Designing a nanobody against a Pseudonocardia anti-sigma factor antagonist

The target is an anti-sigma factor antagonist from Pseudonocardia, possibly one domain of the full protein.

Target sequence: MTISSSGSPSGSICVSAVHRPSPGVVVLDLTGELDIATTPSVAACIDEVAADGIEHLVLDVRDVSFMASSGVGLLFGLLNRDGIAAVHLVGVHRNDQVRRVLDVSGLRLLFPDHGSVEDALA

The site is largely helical. Target S69, V72, G73 and F76 form one side, Q97, R100, V101, V104, S105, L107 and L110 form the other, and loops contribute F66, M67, A68 and G106.

The binder is a 118-residue nanobody that meets this site with all three CDR loops. Numbering runs sequentially along each chain rather than following an antibody scheme.

Starting binder: QVQLVESGGGLVQAGGSLRLSCAASRSDFIVLLMGWYRQAPGKQRELVADINLIGTTKYADSVKGRFTIARDNAKNTAYLQMNSLKPEDTAVYYCNATIFIDDMVDLWGQGTQVTVSS

The two are predicted to dock like this:
């Protein structure tokens, strides 16, 4: 069971926390598996936090253990998403399965990957 | 089972054009990479062109400027437009795709003959 954090409760299974460190910046902590069962809740959370537009969306994937095709589809859909100026990833290097899938698809090149949330926001 | 459905080959005169297509038979997965390899008699199979999910392309030097690869992600289909064909382009062209559900799987088509006559 995944519990939503402060600010914008969503009931998402995969989103463990939502942070708003500054205006226009939203950080989603993701945990577990990004797959057909969890990806719809993550997408709904993104829709909620981006409803009025945001500058930076940070997806912290350090604790993501596995990414299935629906997770790739989620990320691919963000490339054309109105209301989000930039999307960042944190922790892709922590999981070879996630890194490899993003590399073969080409998505790794389009989302800056950072070692920490602080680096993503600098 | 997922299959690659290939079409578009044939016989053409030098300087002519052909368009190959390759479609994955199902849509319940993501195609990370699609492309063509070719093999002429007595030669090794070589990459001709490929295109990844976001549209980044790679071409063999021998076809740059003459061949163009594109994909339609909604149909899991790739197209290879082959212009200014030369006799040395004669080969069997094999569609190759890397598909993904939980694991990456490489699939190969049965091959399409392209013959360019002088």
């Amino acid at each position: 069971m995944t519990i939503s954090s402060s600010g914008s409760p969503s009931g998402s299974i995969c989103v463990s926390a939502v942070h708003r460190p500054s205006p226009g910046v939203v950080v989603l902590d993701l945990t577990g598996e990004l797959d057909i069962a969890t990806t719809p809740s993550v997408a709904a959370c993104i829709d909620e936090v981006a409803a009025d537009g945001i500058e930076h969306l940070v997806l912290d994937v350090r604790d993501v253990s596995f990414m299935a095709s629906s997770g790739v589809g989620l990320l691919f859909g963000l490339l054309n998403r109105d209301g989000i100026a930039a999307v960042h990833l944190v922790g892709v290097h922590r999981n070879d399965q996630v890194r490899r899938v993003l590399d073969v698809s080409g998505l790794r090149l389009l989302f800056p990957d950072h070692g920490s949330v602080e680096d993503a926001l600098a | 089972q997922v299959q690659l459905v290939e079409s578009g080959g044939g016989l053409v005169q030098a300087g002519g054009s052909l368009r190959l297509s390759c479609a994955a038979s199902r849509s319940d997965f993501i195609v990370l990479l699609m492309g063509w390899y070719r093999q002429a008699p007595g030669k090794q199979r070589e990459l001709v062109a490929d295109i990844n999910l976001i549209g980044t392309t790679k071409y063999a030097d021998s076809v740059k400027g003459r061949f163009t690869i594109a994909r339609d992600n909604a149909k899991n289909t790739a197209y290879l437009q082959m212009n200014s064909l030369k006799p040395e382009d004669t080969a069997v062209y094999y569609c190759n795709a890397t598909i993904f559900i939980d694991d990456m799987v490489d699939l190969w088509g049965q091959g399409t003959q392209v013959t360019v006559s002088s």

Every structure here, and every gain, loss or tie, is a computational estimate rather than a measurement. Each candidate is built on and compared with the reference, the best design so far.

1. Relative to the reference, L32W is predicted to bind far worse. Binder L32, in CDR1, lies against target V104 and S105, whereas the tryptophan variant cannot be placed reliably on the target. The likely explanation is that a rigid double ring needs more room than this spot offers.

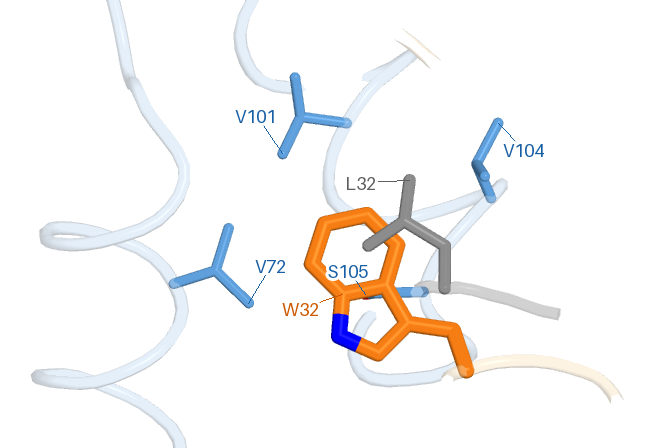
L32W beside target V72, V101, V104 and S105, with the old side chain gray, the new one orange and target residues blue. Throughout, dashed lines are the polar contacts of just the one model drawn; the text follows the consensus of the predictions, so the two can differ.

2. The model says N52T leaves the interface about as strong as before. In CDR2, the asparagine touches target S105; threonine also reaches G106 and hydrogen-bonds to the S105 backbone. Other contacts come and go, notably the loss of binder I101's backbone bond to target S69, so gains and losses may cancel.

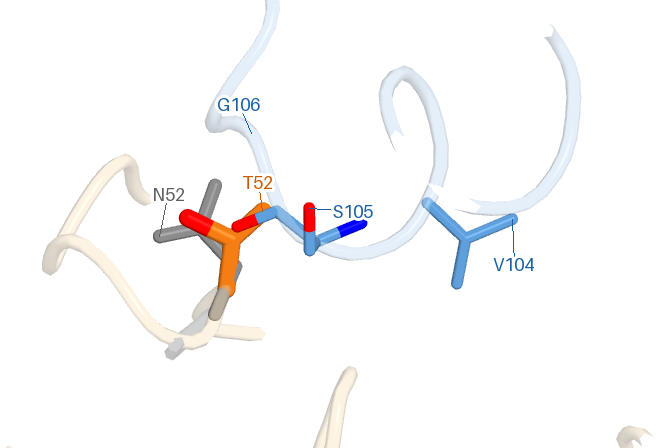
N52T with target V104, S105 and G106.

3. Binding-wise, the D102A variant is predicted to be essentially unchanged. This CDR3 position touches target F66 as either aspartate or alanine, suggesting that the carboxylate adds little beside the aromatic ring.

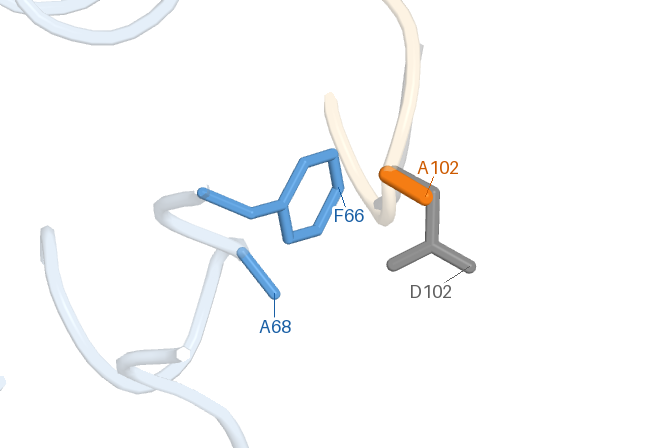
D102A with target F66 and A68.

4. In terms of predicted binding, I54V+D102M+M104D puts the binder on par with the reference. Binder V54, in CDR2, keeps isoleucine's contacts and adds a backbone hydrogen bond to target S105. In CDR3, M102 only grazes target F66, and D104 gives up methionine's contacts with target R100, V101 and V104. The tie could conceal opposing effects.

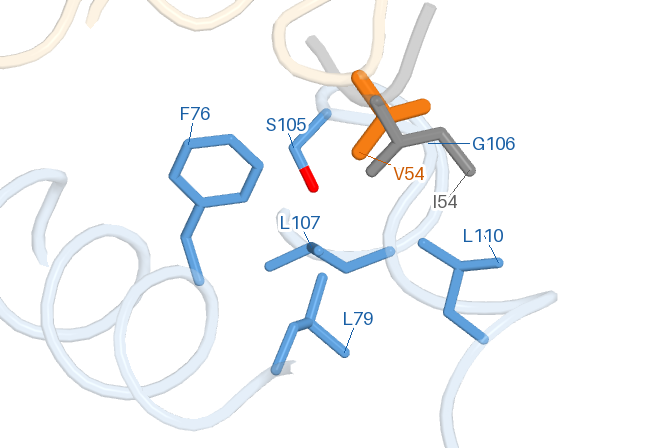
I54V with target F76, L79, S105, G106, L107 and L110.

5. Relative to the reference, I30T+L53T+F100N is expected to bind far worse. Binder I30 normally rests on target S69 and V72, L53 on F76 and S105, and F100 on A68, S69, V72 and V101. With all three made smaller and polar, no dependable binding arrangement emerges. Losing greasy surface in every loop is a plausible cause, though no single edit can be blamed.

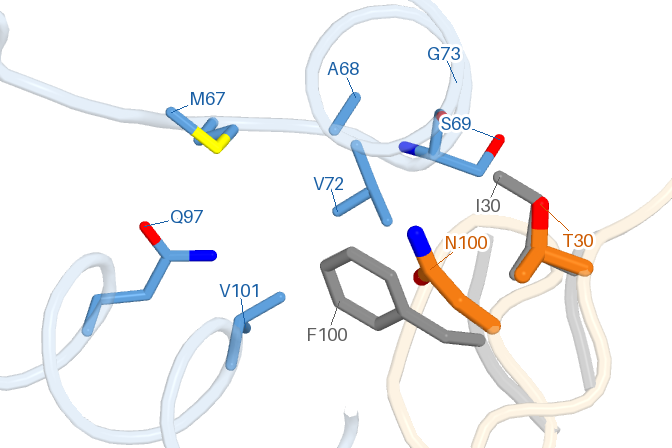
F100N and I30T, laid onto the earlier design's pose, with target M67, A68, S69, V72, G73, Q97 and V101.

6. The model says I54V alone strengthens the interface, and this candidate becomes the reference. Valine is one carbon smaller yet still contacts target F76, G106, L107 and L110. A backbone hydrogen bond to target S105 appears, and binder F100 reaches target M67. The shorter side chain may let the loop settle more comfortably, a benefit that the other edits in candidate 4 apparently offset.

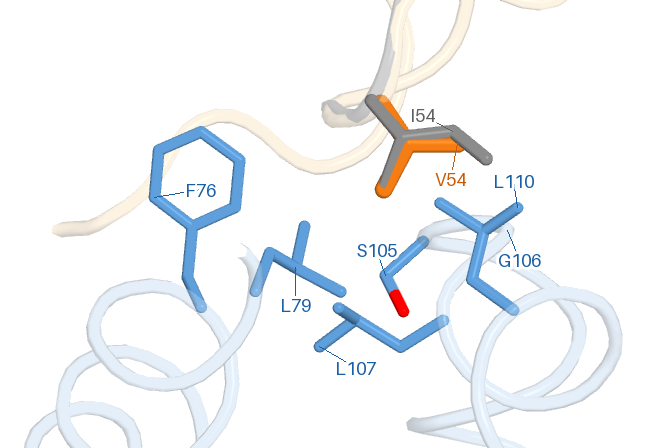
I54V with target F76, L79, S105, G106, L107 and L110.

7. Binding-wise, the L32T+L33V+N52H variant is predicted to be severely impaired. Binder L32, L33 and N52 cluster around target V104 and S105, with L33 making only glancing contact. The variant has no trustworthy placement to inspect. Shortening both leucines may leave a gap, or histidine may crowd the site; the effects cannot be separated.

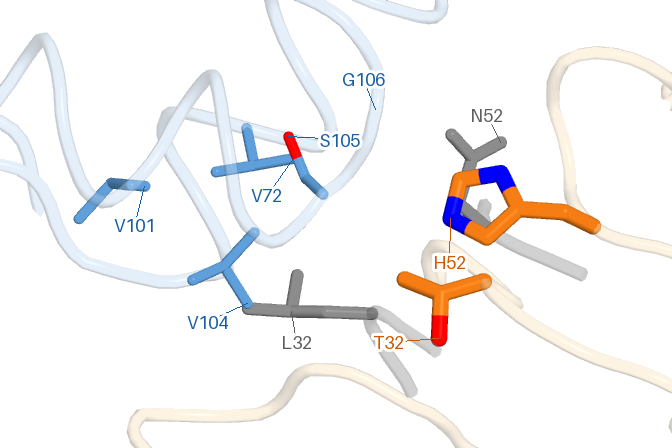
L32T and N52H with target V72, V101, V104, S105 and G106.

8. In terms of predicted binding, F100V makes the binder superior to the reference, and it is carried forward. The CDR3 phenylalanine spreads across target M67, A68, S69, V72 and V101. Valine instead touches F66 and A68 and hydrogen-bonds to S69 through the backbone, replacing the bond from binder I101. Binder I30 also gains a backbone bond to target S69 and contact with G73, while L32 reaches S69. Removing the ring seems to let CDR1 and CDR3 close around this serine.

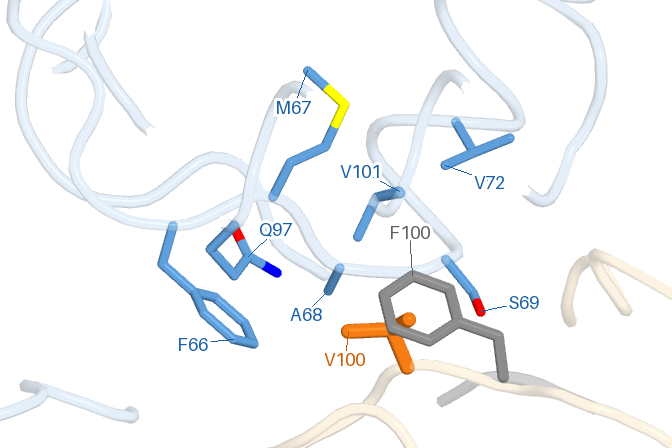
F100V with target F66, M67, A68, S69, V72, Q97 and V101.

9. Relative to the reference, F29Q+N52T+I101E is predicted to bind better, and all three edits are kept. Binder F29, in CDR1, has no lasting target contact, while Q29 brushes target S69. T52 adds target G106 to its S105 contact. Binder E101, like isoleucine, skims target F66 and A68, and now S69 too. Polar residues may suit the peripheral positions 29 and 101, but these small contact changes do not explain the gain well.

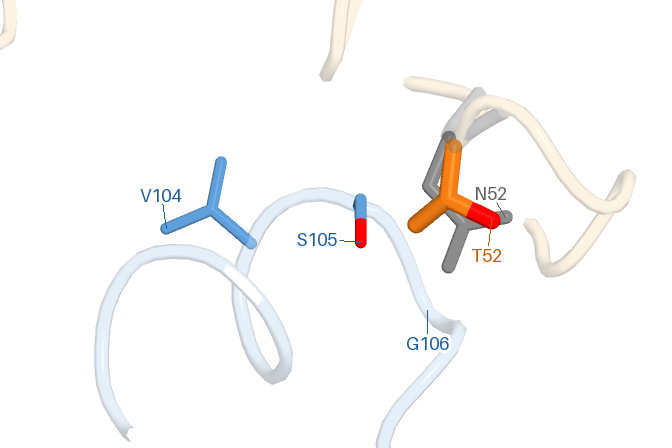
N52T with target V104, S105 and G106.

10. The model says T52N leaves the strength of the interface intact. Restoring asparagine loses target G106 and keeps S105. Together with candidate 2, this suggests that the preceding gain owes more to F29Q, I101E or both. The reference retains T52.

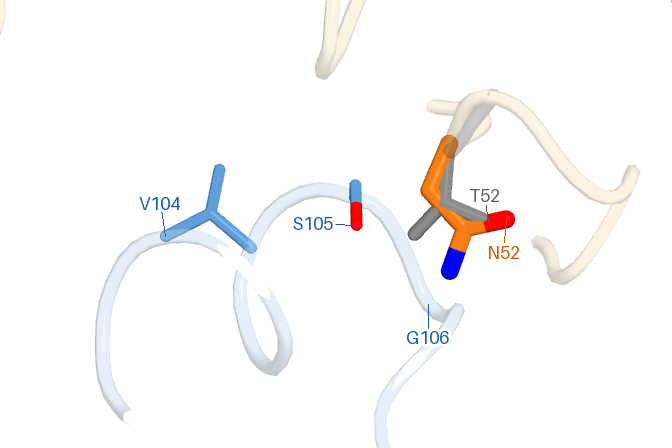
T52N with target V104, S105 and G106.

11. Binding-wise, the M104E variant is computed to be about unchanged. Binder M104 lies along target R100, V101 and V104, and glutamate exchanges that packing for a salt bridge with R100. Binder I30 also loses target V72. The charge pair may only repay the lost packing and the cost of shedding water.

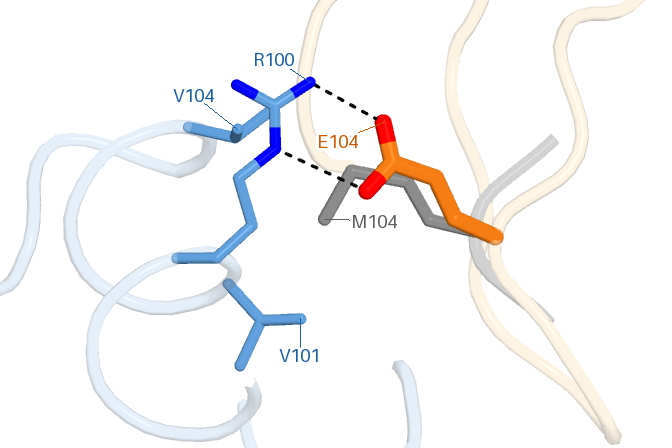
M104E with target R100, V101 and V104.

12. In terms of predicted binding, I30L makes the binder inferior to the reference. Leucine keeps the backbone bond to target S69 and the contacts with S69 and V72, but misses G73. Binder L32 also loses target V101, which it touches in the reference. The two isomers are equally large, so isoleucine's branch near the backbone probably fits this helix face better.

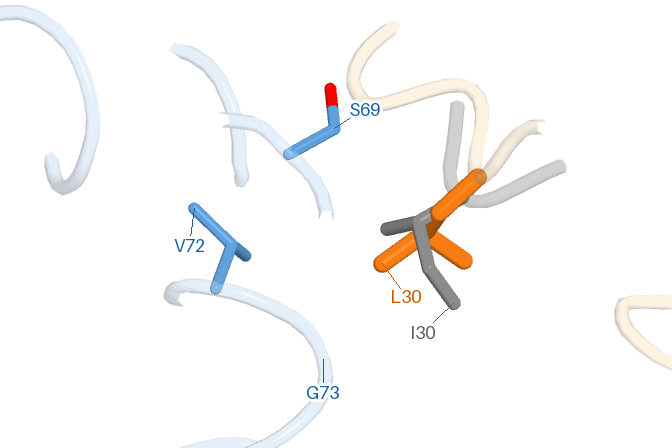
I30L with target S69, V72 and G73.

13. Relative to the reference, L33F+T98G+E101H is expected to bind worse. Binder position 33 touches target V104 with either side chain, but glycine removes the contact that T98, in CDR3, makes there. H101 stays marginal and no longer brushes target S69. Binder I30 loses target V72, and binder L32 and M104 lose target V101. Packing appears looser, with no one edit clearly responsible.

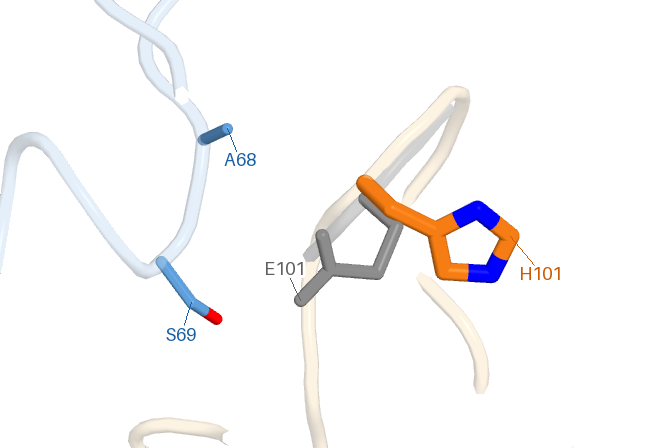
E101H with target A68 and S69.

14. The model says T52N+V100F+E101A greatly weakens the interface. Binder N52 drops target G106, and A101 retains only a faint contact with target S69. Binder F100 regains its broad footprint but lacks valine's hydrogen bonds to S69, and the CDR1 contacts gained in candidate 8 disappear. That mirror image implicates the ring, although losing the glutamate may contribute.

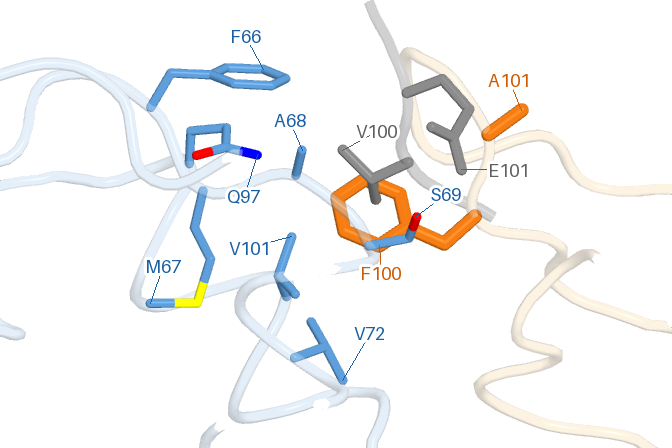
V100F and E101A with target F66, M67, A68, S69, V72, Q97 and V101.

15. Binding-wise, the L53I variant is predicted to be roughly unchanged. Isoleucine preserves this CDR2 position's contacts with target F76 and S105 but loses the backbone hydrogen bond to S105. Hydrophobic coverage seems to matter more here than that bond.

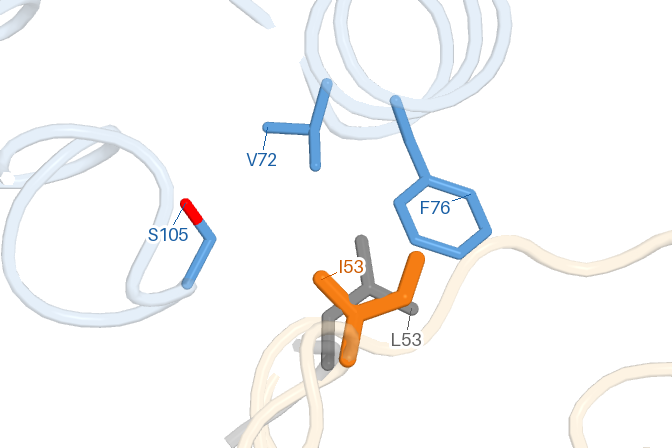
L53I with target V72, F76 and S105.

16. In terms of predicted binding, Q29R+L53I+T98S leaves the binder far inferior to the reference. Binder R29 loses the light touch on target S69, I53 behaves as before, and S98, a methyl group short of threonine, hardly reaches target V104. Binder I30 and L32 lose target V72 and V101, respectively. Since L53I alone is tolerated, suspicion falls on the other edits or the combination.

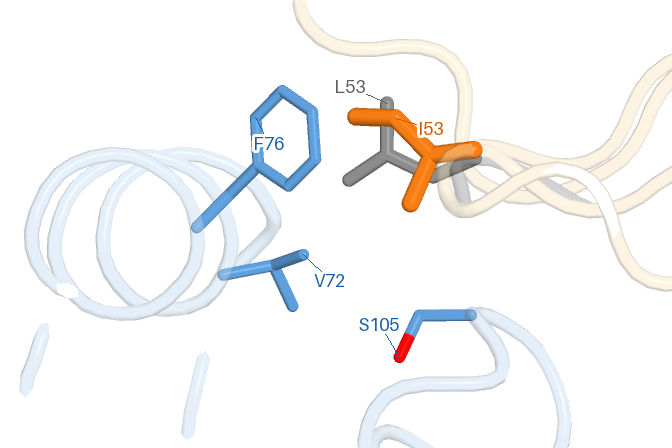
L53I with target V72, F76 and S105.

17. Relative to the reference, V54W is predicted to bind far worse. Tryptophan keeps target F76, G106 and L110, trades L107 for L79, and has a backbone bond to S105. However, the binder shifts on the target, and again I30 loses target V72 and L32 loses V101. The ring probably overfills a spot where even isoleucine does less well than valine.

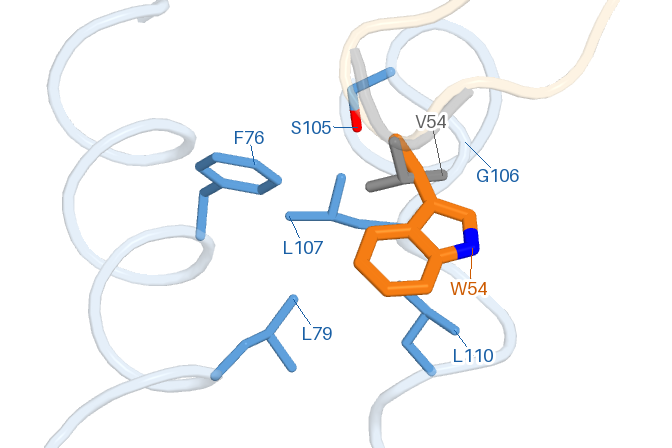
V54W with target F76, L79, S105, G106, L107 and L110.

18. The model says M104R leaves the interface about equally strong. Arginine gives up methionine's packing and merely grazes target V104. Opposite charges thus fare alike here, suggesting a permissive edge position. Binder I30 and L32 lose target V72 and V101 here too, so those losses alone cannot explain the earlier declines.

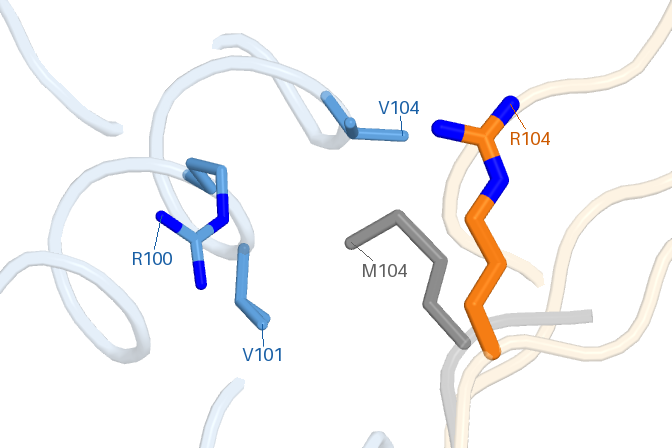
M104R with target R100, V101 and V104.

The best design is candidate 9, carrying F29Q+N52T+I54V+F100V+I101E. It is predicted to bind far better than the starting nanobody, and its interface is modelled with confidence.

Final binder: QVQLVESGGGLVQAGGSLRLSCAASRSDQIVLLMGWYRQAPGKQRELVADITLVGTTKYADSVKGRFTIARDNAKNTAYLQMNSLKPEDTAVYYCNATIVEDDMVDLWGQGTQVTVSS

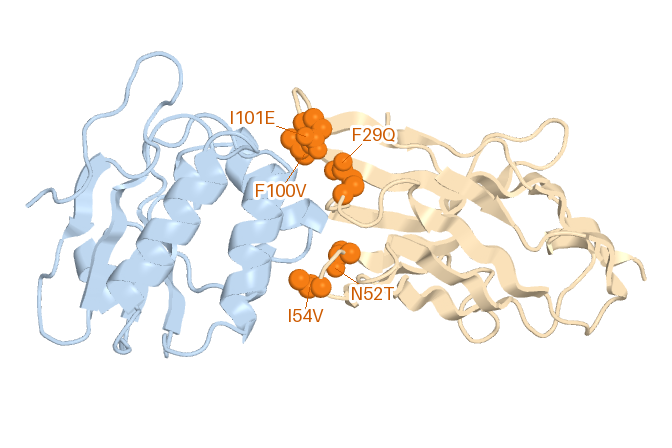
The final complex, with the target pale blue, the binder pale orange and the side chains that differ from the start as orange spheres.

For this target, the predictions favor compact hydrophobic side chains and close backbone contact. Binder position 30 prefers isoleucine against target S69, V72 and G73, while L32 spans S69, V72, V101, V104 and S105. Position 53 accepts leucine or isoleucine against target F76. Valine is favored at 54, beside target F76, G106, L107 and L110, and at binder 100, where it allows backbone bonds to target S69.

Binder L33 and T98 are worth keeping against target V104, and Q29 and E101 at the rim, though that evidence comes only from combined edits. Binder positions 52, 102 and 104 tolerate the single substitutions tried, and a salt bridge to target R100 brings no predicted gain. The predictions argue against large aromatic rings at binder 32, 54 and 100, and against making several hydrophobic contact residues polar at once.